Mutating a minibinder against a DhaL domain-containing protein

The target is a DhaL domain-containing protein from a Marinimicrobia bacterium, possibly a single domain of it: MKIKYIDGFRLQRAFQAGINHVITRKDYLNKINVFPVPDGDTGTNMAFTLATISEETKSNNNKQVSKVADAIADASLNGARGNSGSILAQFFVGFADGVSQLQKLTPKRFSQAIRTAKNYSYDALSEPKEGTILSVISDWADSVKNIHEKHDDFVKILDFAFEEAKESLRKTPEKLAILKKSGVVDAGAQGFVDFLEGIQHFI

The starting binder has 72 residues: SDKEEIEEYSRVVINFLRLARRLKEEGNKSLEKRVVKAAKKHAKELLKLLKKYKDKEGIKAVKKILKILKKF

Here is the predicted structure of the unmutated complex.
Amino acid sequence: MKIKYIDGFRLQRAFQAGINHVITRKDYLNKINVFPVPDGDTGTNMAFTLATISEETKSNNNKQVSKVADAIADASLNGARGNSGSILAQFFVGFADGVSQLQKLTPKRFSQAIRTAKNYSYDALSEPKEGTILSVISDWADSVKNIHEKHDDFVKILDFAFEEAKESLRKTPEKLAILKKSGVVDAGAQGFVDFLEGIQHFI
Amino acid sequence: SDKEEIEEYSRVVINFLRLARRLKEEGNKSLEKRVVKAAKKHAKELLKLLKKYKDKEGIKAVKKILKILKKF
């Protein structure tokens, strides 16, 4: 199946699929949570933030992609919890800014919006750190930028970008000593990959 | 712990205040207004928590932040 455009209906459904998968992964994400503090609630905070988005947006379906992105951004601002939740909220606000007034997304426009979302997520922290969710967001955004020029099919673009995001996740212990010492990947980064995996399985 | 809970809420409030300032500088008034509204909501929740734990310095800091947010 080829997907050349993402309208608001497709964005909403893909997003819901991603949320549902992260929620199923909550206990694992809490288990591997060692950065910045091993408090065991990263998966809970991510799941709460994403569940709030799901609940607040499920009845706000709109064909216009910018309207769906705006609703997701508002819901993420309302539901943000903890460090990972606030980074996700900044990501979704940046995405909404990047798709402002658009009816639908081409691969090029999607790539540009994802890069804006990445920039907002990095600006959330006074001291952004590699080896975290930020590394995976950045590498994923770069992979979308690189591949969209070669393919006009979102299925192929998101497949390629998902494989790159998994590789980026696997490398997080190389970039952050506490992860290497503990033998785990970053829990927030894993949660973001789980979100992308849910989207991947939907498509 | 109480200290960890306060830190979590504080991070959200500080992050959203920073985002609101960025959106103001960019001239994106629609998103600015929505972020300011969310920041106020989280700051009020943080204020309740700080009062529960009688954190006088935290209360003073968050009241300052709420003043800034009201003038956006």

The site on the target includes a nonpolar patch (L77, A80, A89, V93, Y120), polar S86 and Q90, a loop carrying R81 and G82, and acidic residues such as D41, D70, D74 and D123. The binder meets it with helices 1 and 2, and all mutations are in the binder. Every structure and outcome here is computed rather than measured.

In helix 1, V12 grazes target A80, G82 and S86, while R22 rests on target Y120 and forms a salt bridge with D123. Would V12N+R22Y hurt the binder's predicted grip?

Prediction: Yes, it would weaken binding. N12 hydrogen-bonds to target S86, and Y22 stays on target Y120 but cannot form the salt bridge. Binder E26 also loses its hydrogen bond to target Y120. These losses may outweigh the new bond.

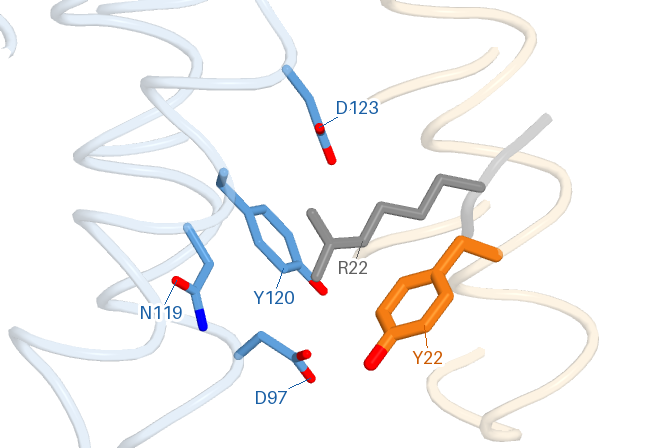
R22Y near target D97, N119, Y120 and D123, with the old side chain gray, the new one orange and target residues blue. Throughout, dashed lines are the polar contacts of just the one model drawn; only those that persist from model to model count as bonds in the text.

Binder E8 contacts target N45 and G82 near the like-charged D41. L19 lies against target Q90, V93 and Y120, and R34, in helix 2, pairs with target D70 and D74. True or false: E8Q+L19R+R34Y makes a weaker predicted binder?

Prediction: True, far weaker. The binder cannot be placed reliably, so its contacts are unknown. Putting a charge on a nonpolar patch and removing salt bridges are both plausible causes.

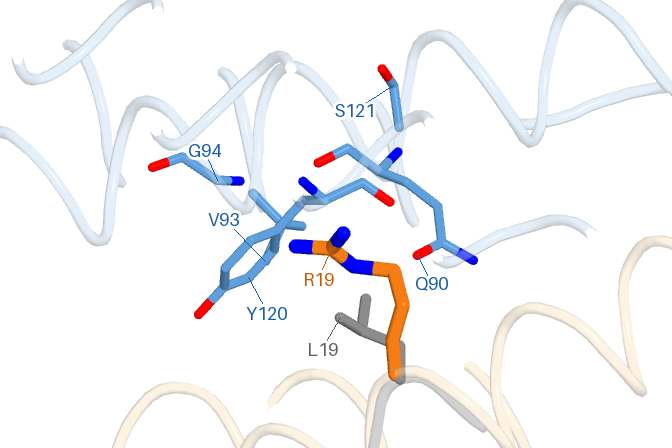
L19R, overlaid on the earlier design's pose, with target Q90, V93, G94, Y120 and S121.

Binder N15 hydrogen-bonds to target S86 and Q90. In helix 2, V35 touches target L77 and H42 bonds to that residue's backbone. Is binding expected to be better or worse after N15H+V35I+H42W?

Prediction: Worse, apparently. The hydrogen bonds survive, and H15 reaches target N83 and L125, I35 target V93, and W42 target N78. However, binder R34 no longer nestles against target D70 and D74, so the added bulk may shift the fit.

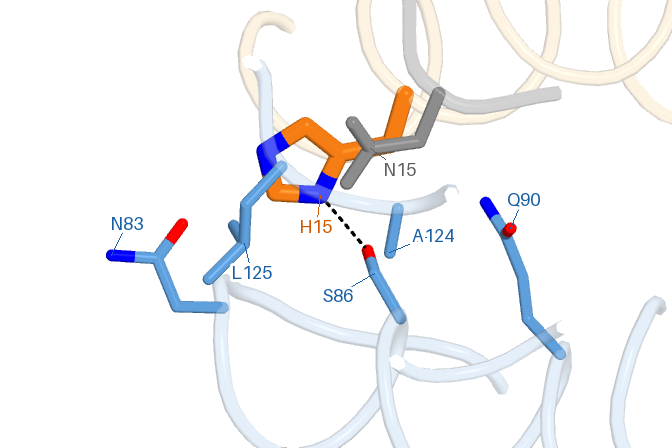
N15H beside target N83, S86, Q90, A124 and L125.

A helical turn from binder N15 and its bonds to target S86 and Q90, binder R18 hydrogen-bonds to the backbone of target A124. Does N15A+R18E reduce the computed affinity?

Prediction: No, it raises it, making this the best design so far. A15 only brushes the target and E18 has no lasting contact, but binder R22 gains a hydrogen bond to target Q90 and binder L31 reaches target V93. A smaller residue at 15 may let its neighbors settle better, though the two mutations are not separated.

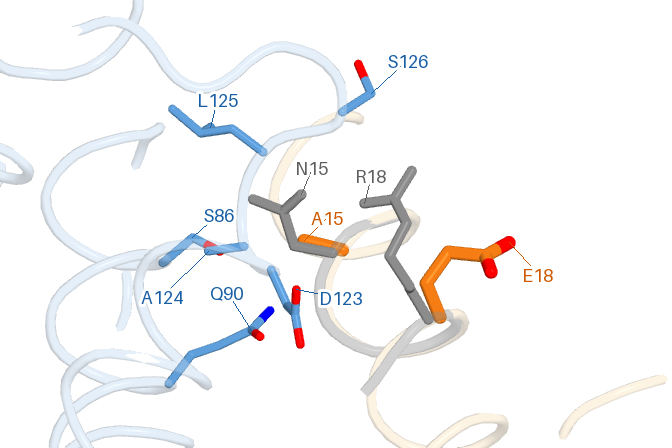
N15A+R18E with target S86, Q90, D123, A124, L125 and S126.

In this new background, L19 and L31 share target V93, L31 also touches target D97, and R34 still pairs with target D70 and D74. Which direction does modelled binding move with L19D+L31H+R34H?

Prediction: Sharply downward, with no dependable bound arrangement. Aspartate probably suits the nonpolar patch poorly, and histidine, being short and mostly neutral, is unlikely to replace arginine's salt bridges.

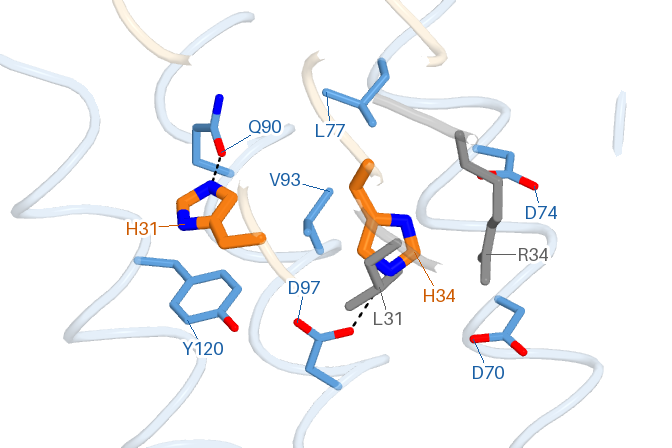
L31H+R34H with target D70, D74, L77, Q90, V93, D97 and Y120.

In helix 1, Y9 and E18 make no persistent contact, while L19 covers target Q90, V93 and Y120. Should I expect Y9R+E18R+L19M to leave binding intact, or change it?

Prediction: Change it, for the better, and all three mutations are carried forward. The restored R18 bonds to the backbone of target D123 and touches S126. M19 keeps target Q90 and V93. R9 lies against target R81 despite their like charges, and binder E5 gains a salt bridge to that same arginine. The gain may come from these added contacts along helix 1.

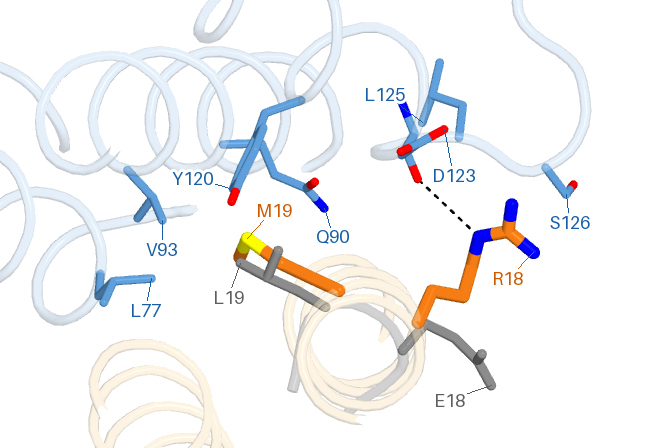
E18R+L19M with target L77, Q90, V93, Y120, D123, L125 and S126.

V12 now sits against target A80 and R81, and L31 against target V93 and D97. Would V12Q+L31N loosen the binder's predicted hold?

Prediction: Yes, binding would weaken. Q12 hydrogen-bonds to the backbone of target G82 and N31 to target D97, but binder E5 loses its salt bridge to target R81. Polar groups must shed water to enter an interface, and the new bonds may not repay that cost.

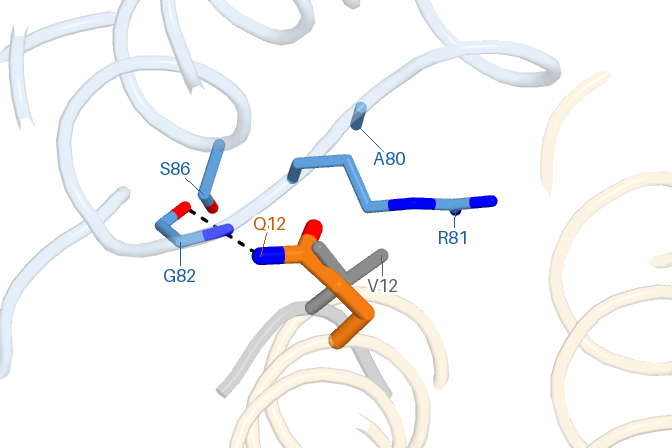
V12Q beside target A80, R81, G82 and S86.

L23 leans on target Y120, R34 engages target D70 and D74, and H42 bonds to the backbone of target L77. True or false: L23W+R34N+H42Q weakens computed binding?

Prediction: True, and by a lot. No trustworthy complex emerges. Short, neutral asparagine cannot form R34's salt bridges, a likely cost, though the bulky tryptophan or the loss of H42 could also matter.

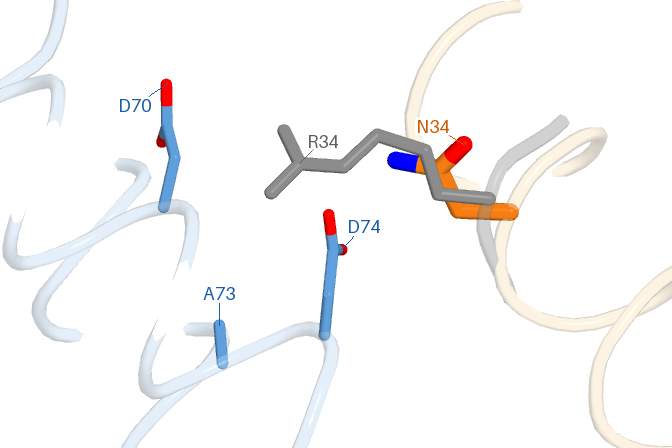
R34N facing target D70, A73 and D74.

E8 now forms a salt bridge with target R81 and touches N45 and G82. M19 rests on target Q90 and V93, and K41, in helix 2, skims target N78. Is better or worse binding expected after E8V+M19E+K41E?

Prediction: Much worse. V8 keeps the backbone bond to target G82 but loses the salt bridge, E19 loses target V93, and E41 makes no stable contact. Lost charge pairing and lost nonpolar packing probably both contribute.

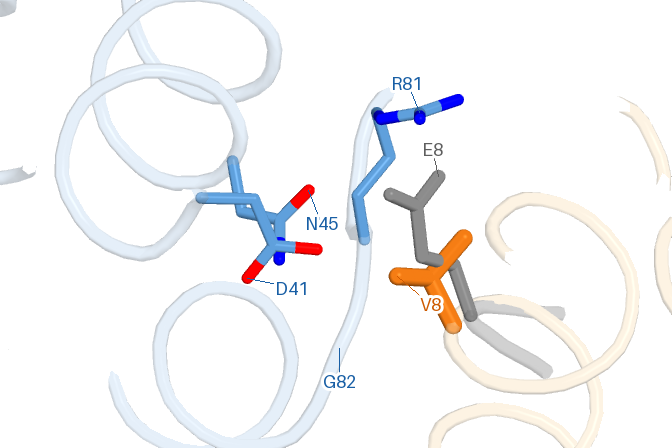
E8V with target D41, N45, R81 and G82.

R9 touches target R81, A15 has a backbone hydrogen bond with target Q90, and A38, in helix 2, sits on target L77. Does R9L+A15K+A38K reduce the predicted affinity?

Prediction: Yes, greatly. The binder's position becomes too uncertain to read contacts from. Long, charged lysines may not fit where the alanines approach the target.

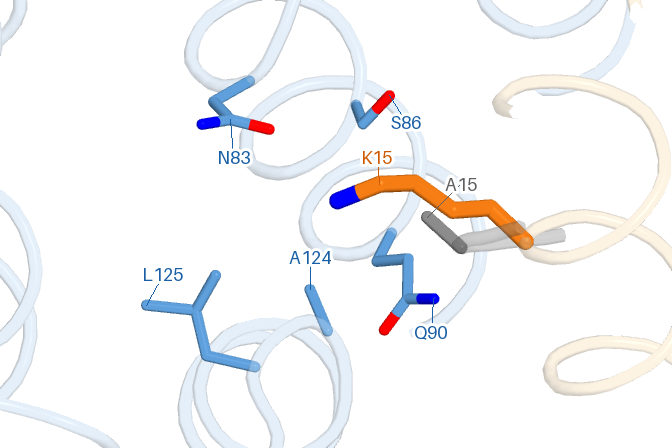
A15K among target N83, S86, Q90, A124 and L125.

F16 lies on target L77, A80 and A89, L23 on target Y120, and A38 on target L77. Which way does computed binding move with F16Y+L23Y+A38V?

Prediction: Steeply downward. Y16 bonds to the backbone of target L77 but leaves A80 and A89. Y23 bonds to target Q90, and V38 stays on target L77. Binder R11, A15 and M19 all lose contacts, suggesting that the larger side chains displace helix 1.

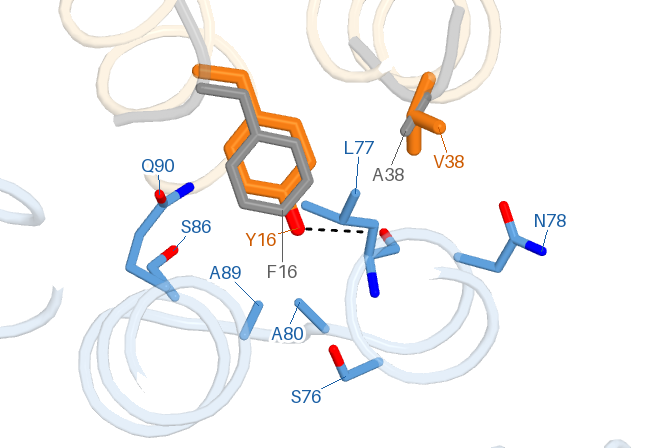
F16Y+A38V with target S76, L77, N78, A80, S86, A89 and Q90.

F16 occupies the target's nonpolar patch, E26 just reaches target Y120, and R34 spans target D70 and D74. Should I expect F16M+E26K+R34K to preserve binding, or change it?

Prediction: Change it, much for the worse. K26 gains a salt bridge to target D97, but M16 retains only target L77 and K34 only target D74. Binder E5 also lets go of target R81. Positive charge alone may be insufficient at 34, where arginine's broad tip can engage both acids.

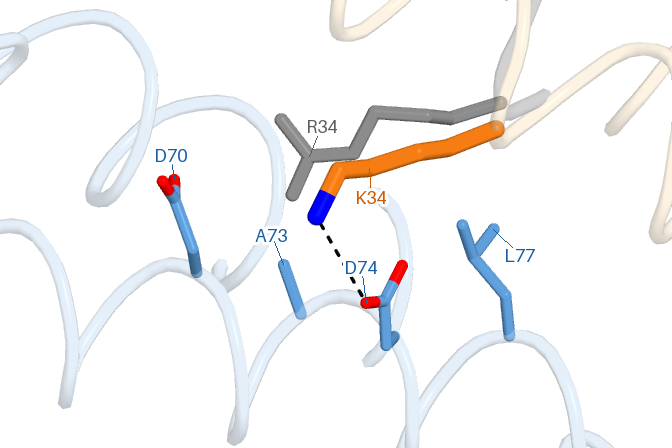
R34K beside target D70, A73, D74 and L77.

L23 contacts target Y120, the binder's loop residue N28 hydrogen-bonds to target D97, and R34 holds target D70 and D74. Would L23R+N28D+R34P hurt the modelled grip?

Prediction: Yes, severely, and no reliable placement is found. Proline removes the salt bridges and may distort helix 2, while D28 could repel target D97.

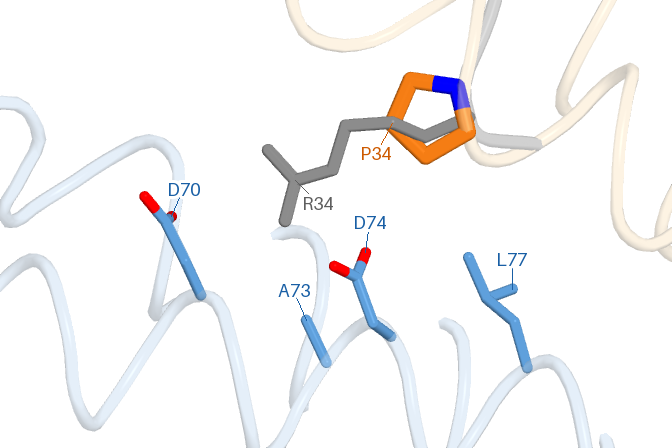
R34P with target D70, A73, D74 and L77.

R11 lies along target G82 and N83, M19 on target Q90 and V93, and V35 on target L77. True or false: R11Q+M19L+V35H gives a weaker predicted binder?

Prediction: False, it gives a stronger one, now the best design so far. Q11 bonds to the backbone of target N83, and L19 touches target Q90 and D123. H35 keeps target L77 while hydrogen-bonding to Q90. Adding polar bonds while retaining nearby packing may explain the gain, but no single mutation can be credited.

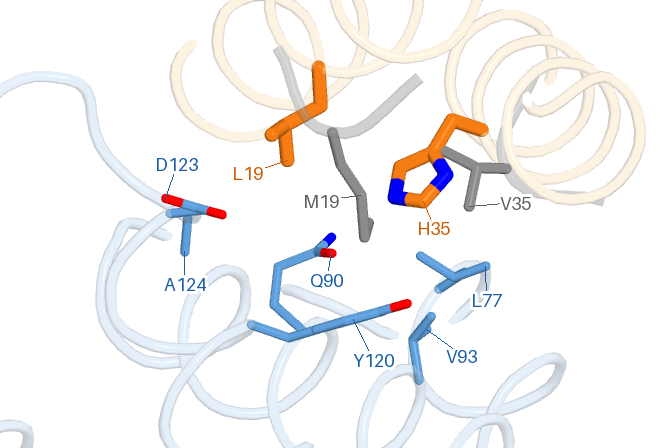
M19L+V35H with target L77, Q90, V93, Y120, D123 and A124.

I6 and E7, early in helix 1, have no consistent target contact, and K41 rests on target N78. Is binding expected to be better or worse after I6M+E7I+K41M?

Prediction: Neither, it should be similar, and the mutations are not kept. M6 and I7 stay off the interface and M41 still touches target N78, which probably explains the lack of change, although binder Q11 loses its bond to target N83.

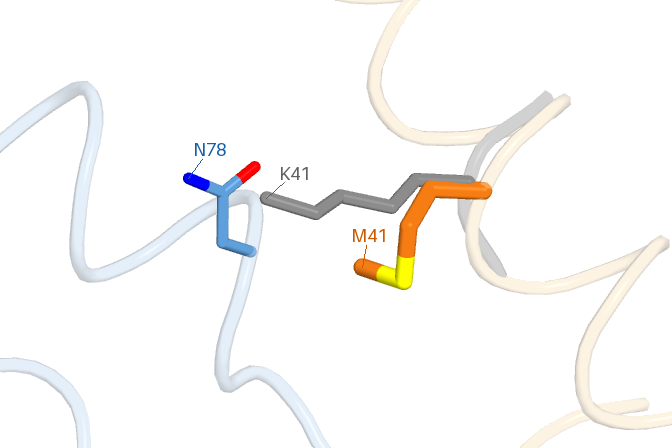
K41M beside target N78.

The best design overall carries Y9R+R11Q+N15A+V35H and is predicted to bind far better than the start, with a confidently modelled interface: SDKEEIEERSQVVIAFLRLARRLKEEGNKSLEKRHVKAAKKHAKELLKLLKKYKDKEGIKAVKKILKILKKF

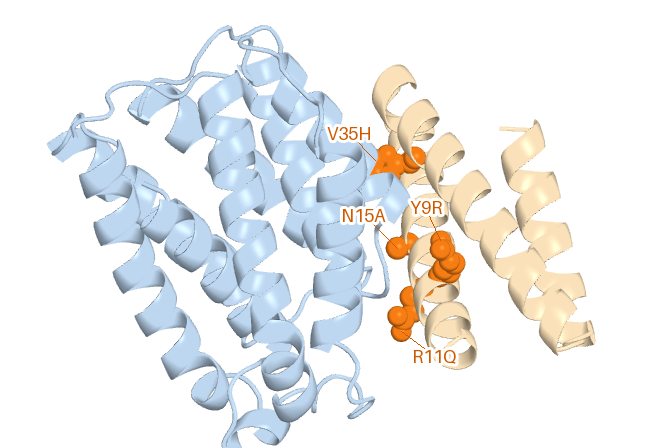
The whole final complex, with the target pale blue, the binder pale orange and side chains that differ from the start as orange spheres.

What does this target want from a binder? Along helix 1, the predictions favor glutamates at 5 and 8 to pair with target R81, glutamine at 11 to bond to the target backbone, nonpolar valine at 12 and a small residue at 15. They also favor phenylalanine at 16 against target L77, leucine or methionine at 19, and arginines at 18 and 22 near target D123. Along helix 2, they favor leucine at 31 on target V93, arginine at 34 between target D70 and D74, histidine at 35 reaching target Q90, and alanine at 38 and histidine at 42 beside target L77.

The predictions argue against charge at 19, polar residues at 12 or 31, bulk at 15, 23 or 38, and replacing R34, while positions 6, 7 and 41 look more tolerant. Because the mutations come in groups, each of these preferences is an inference.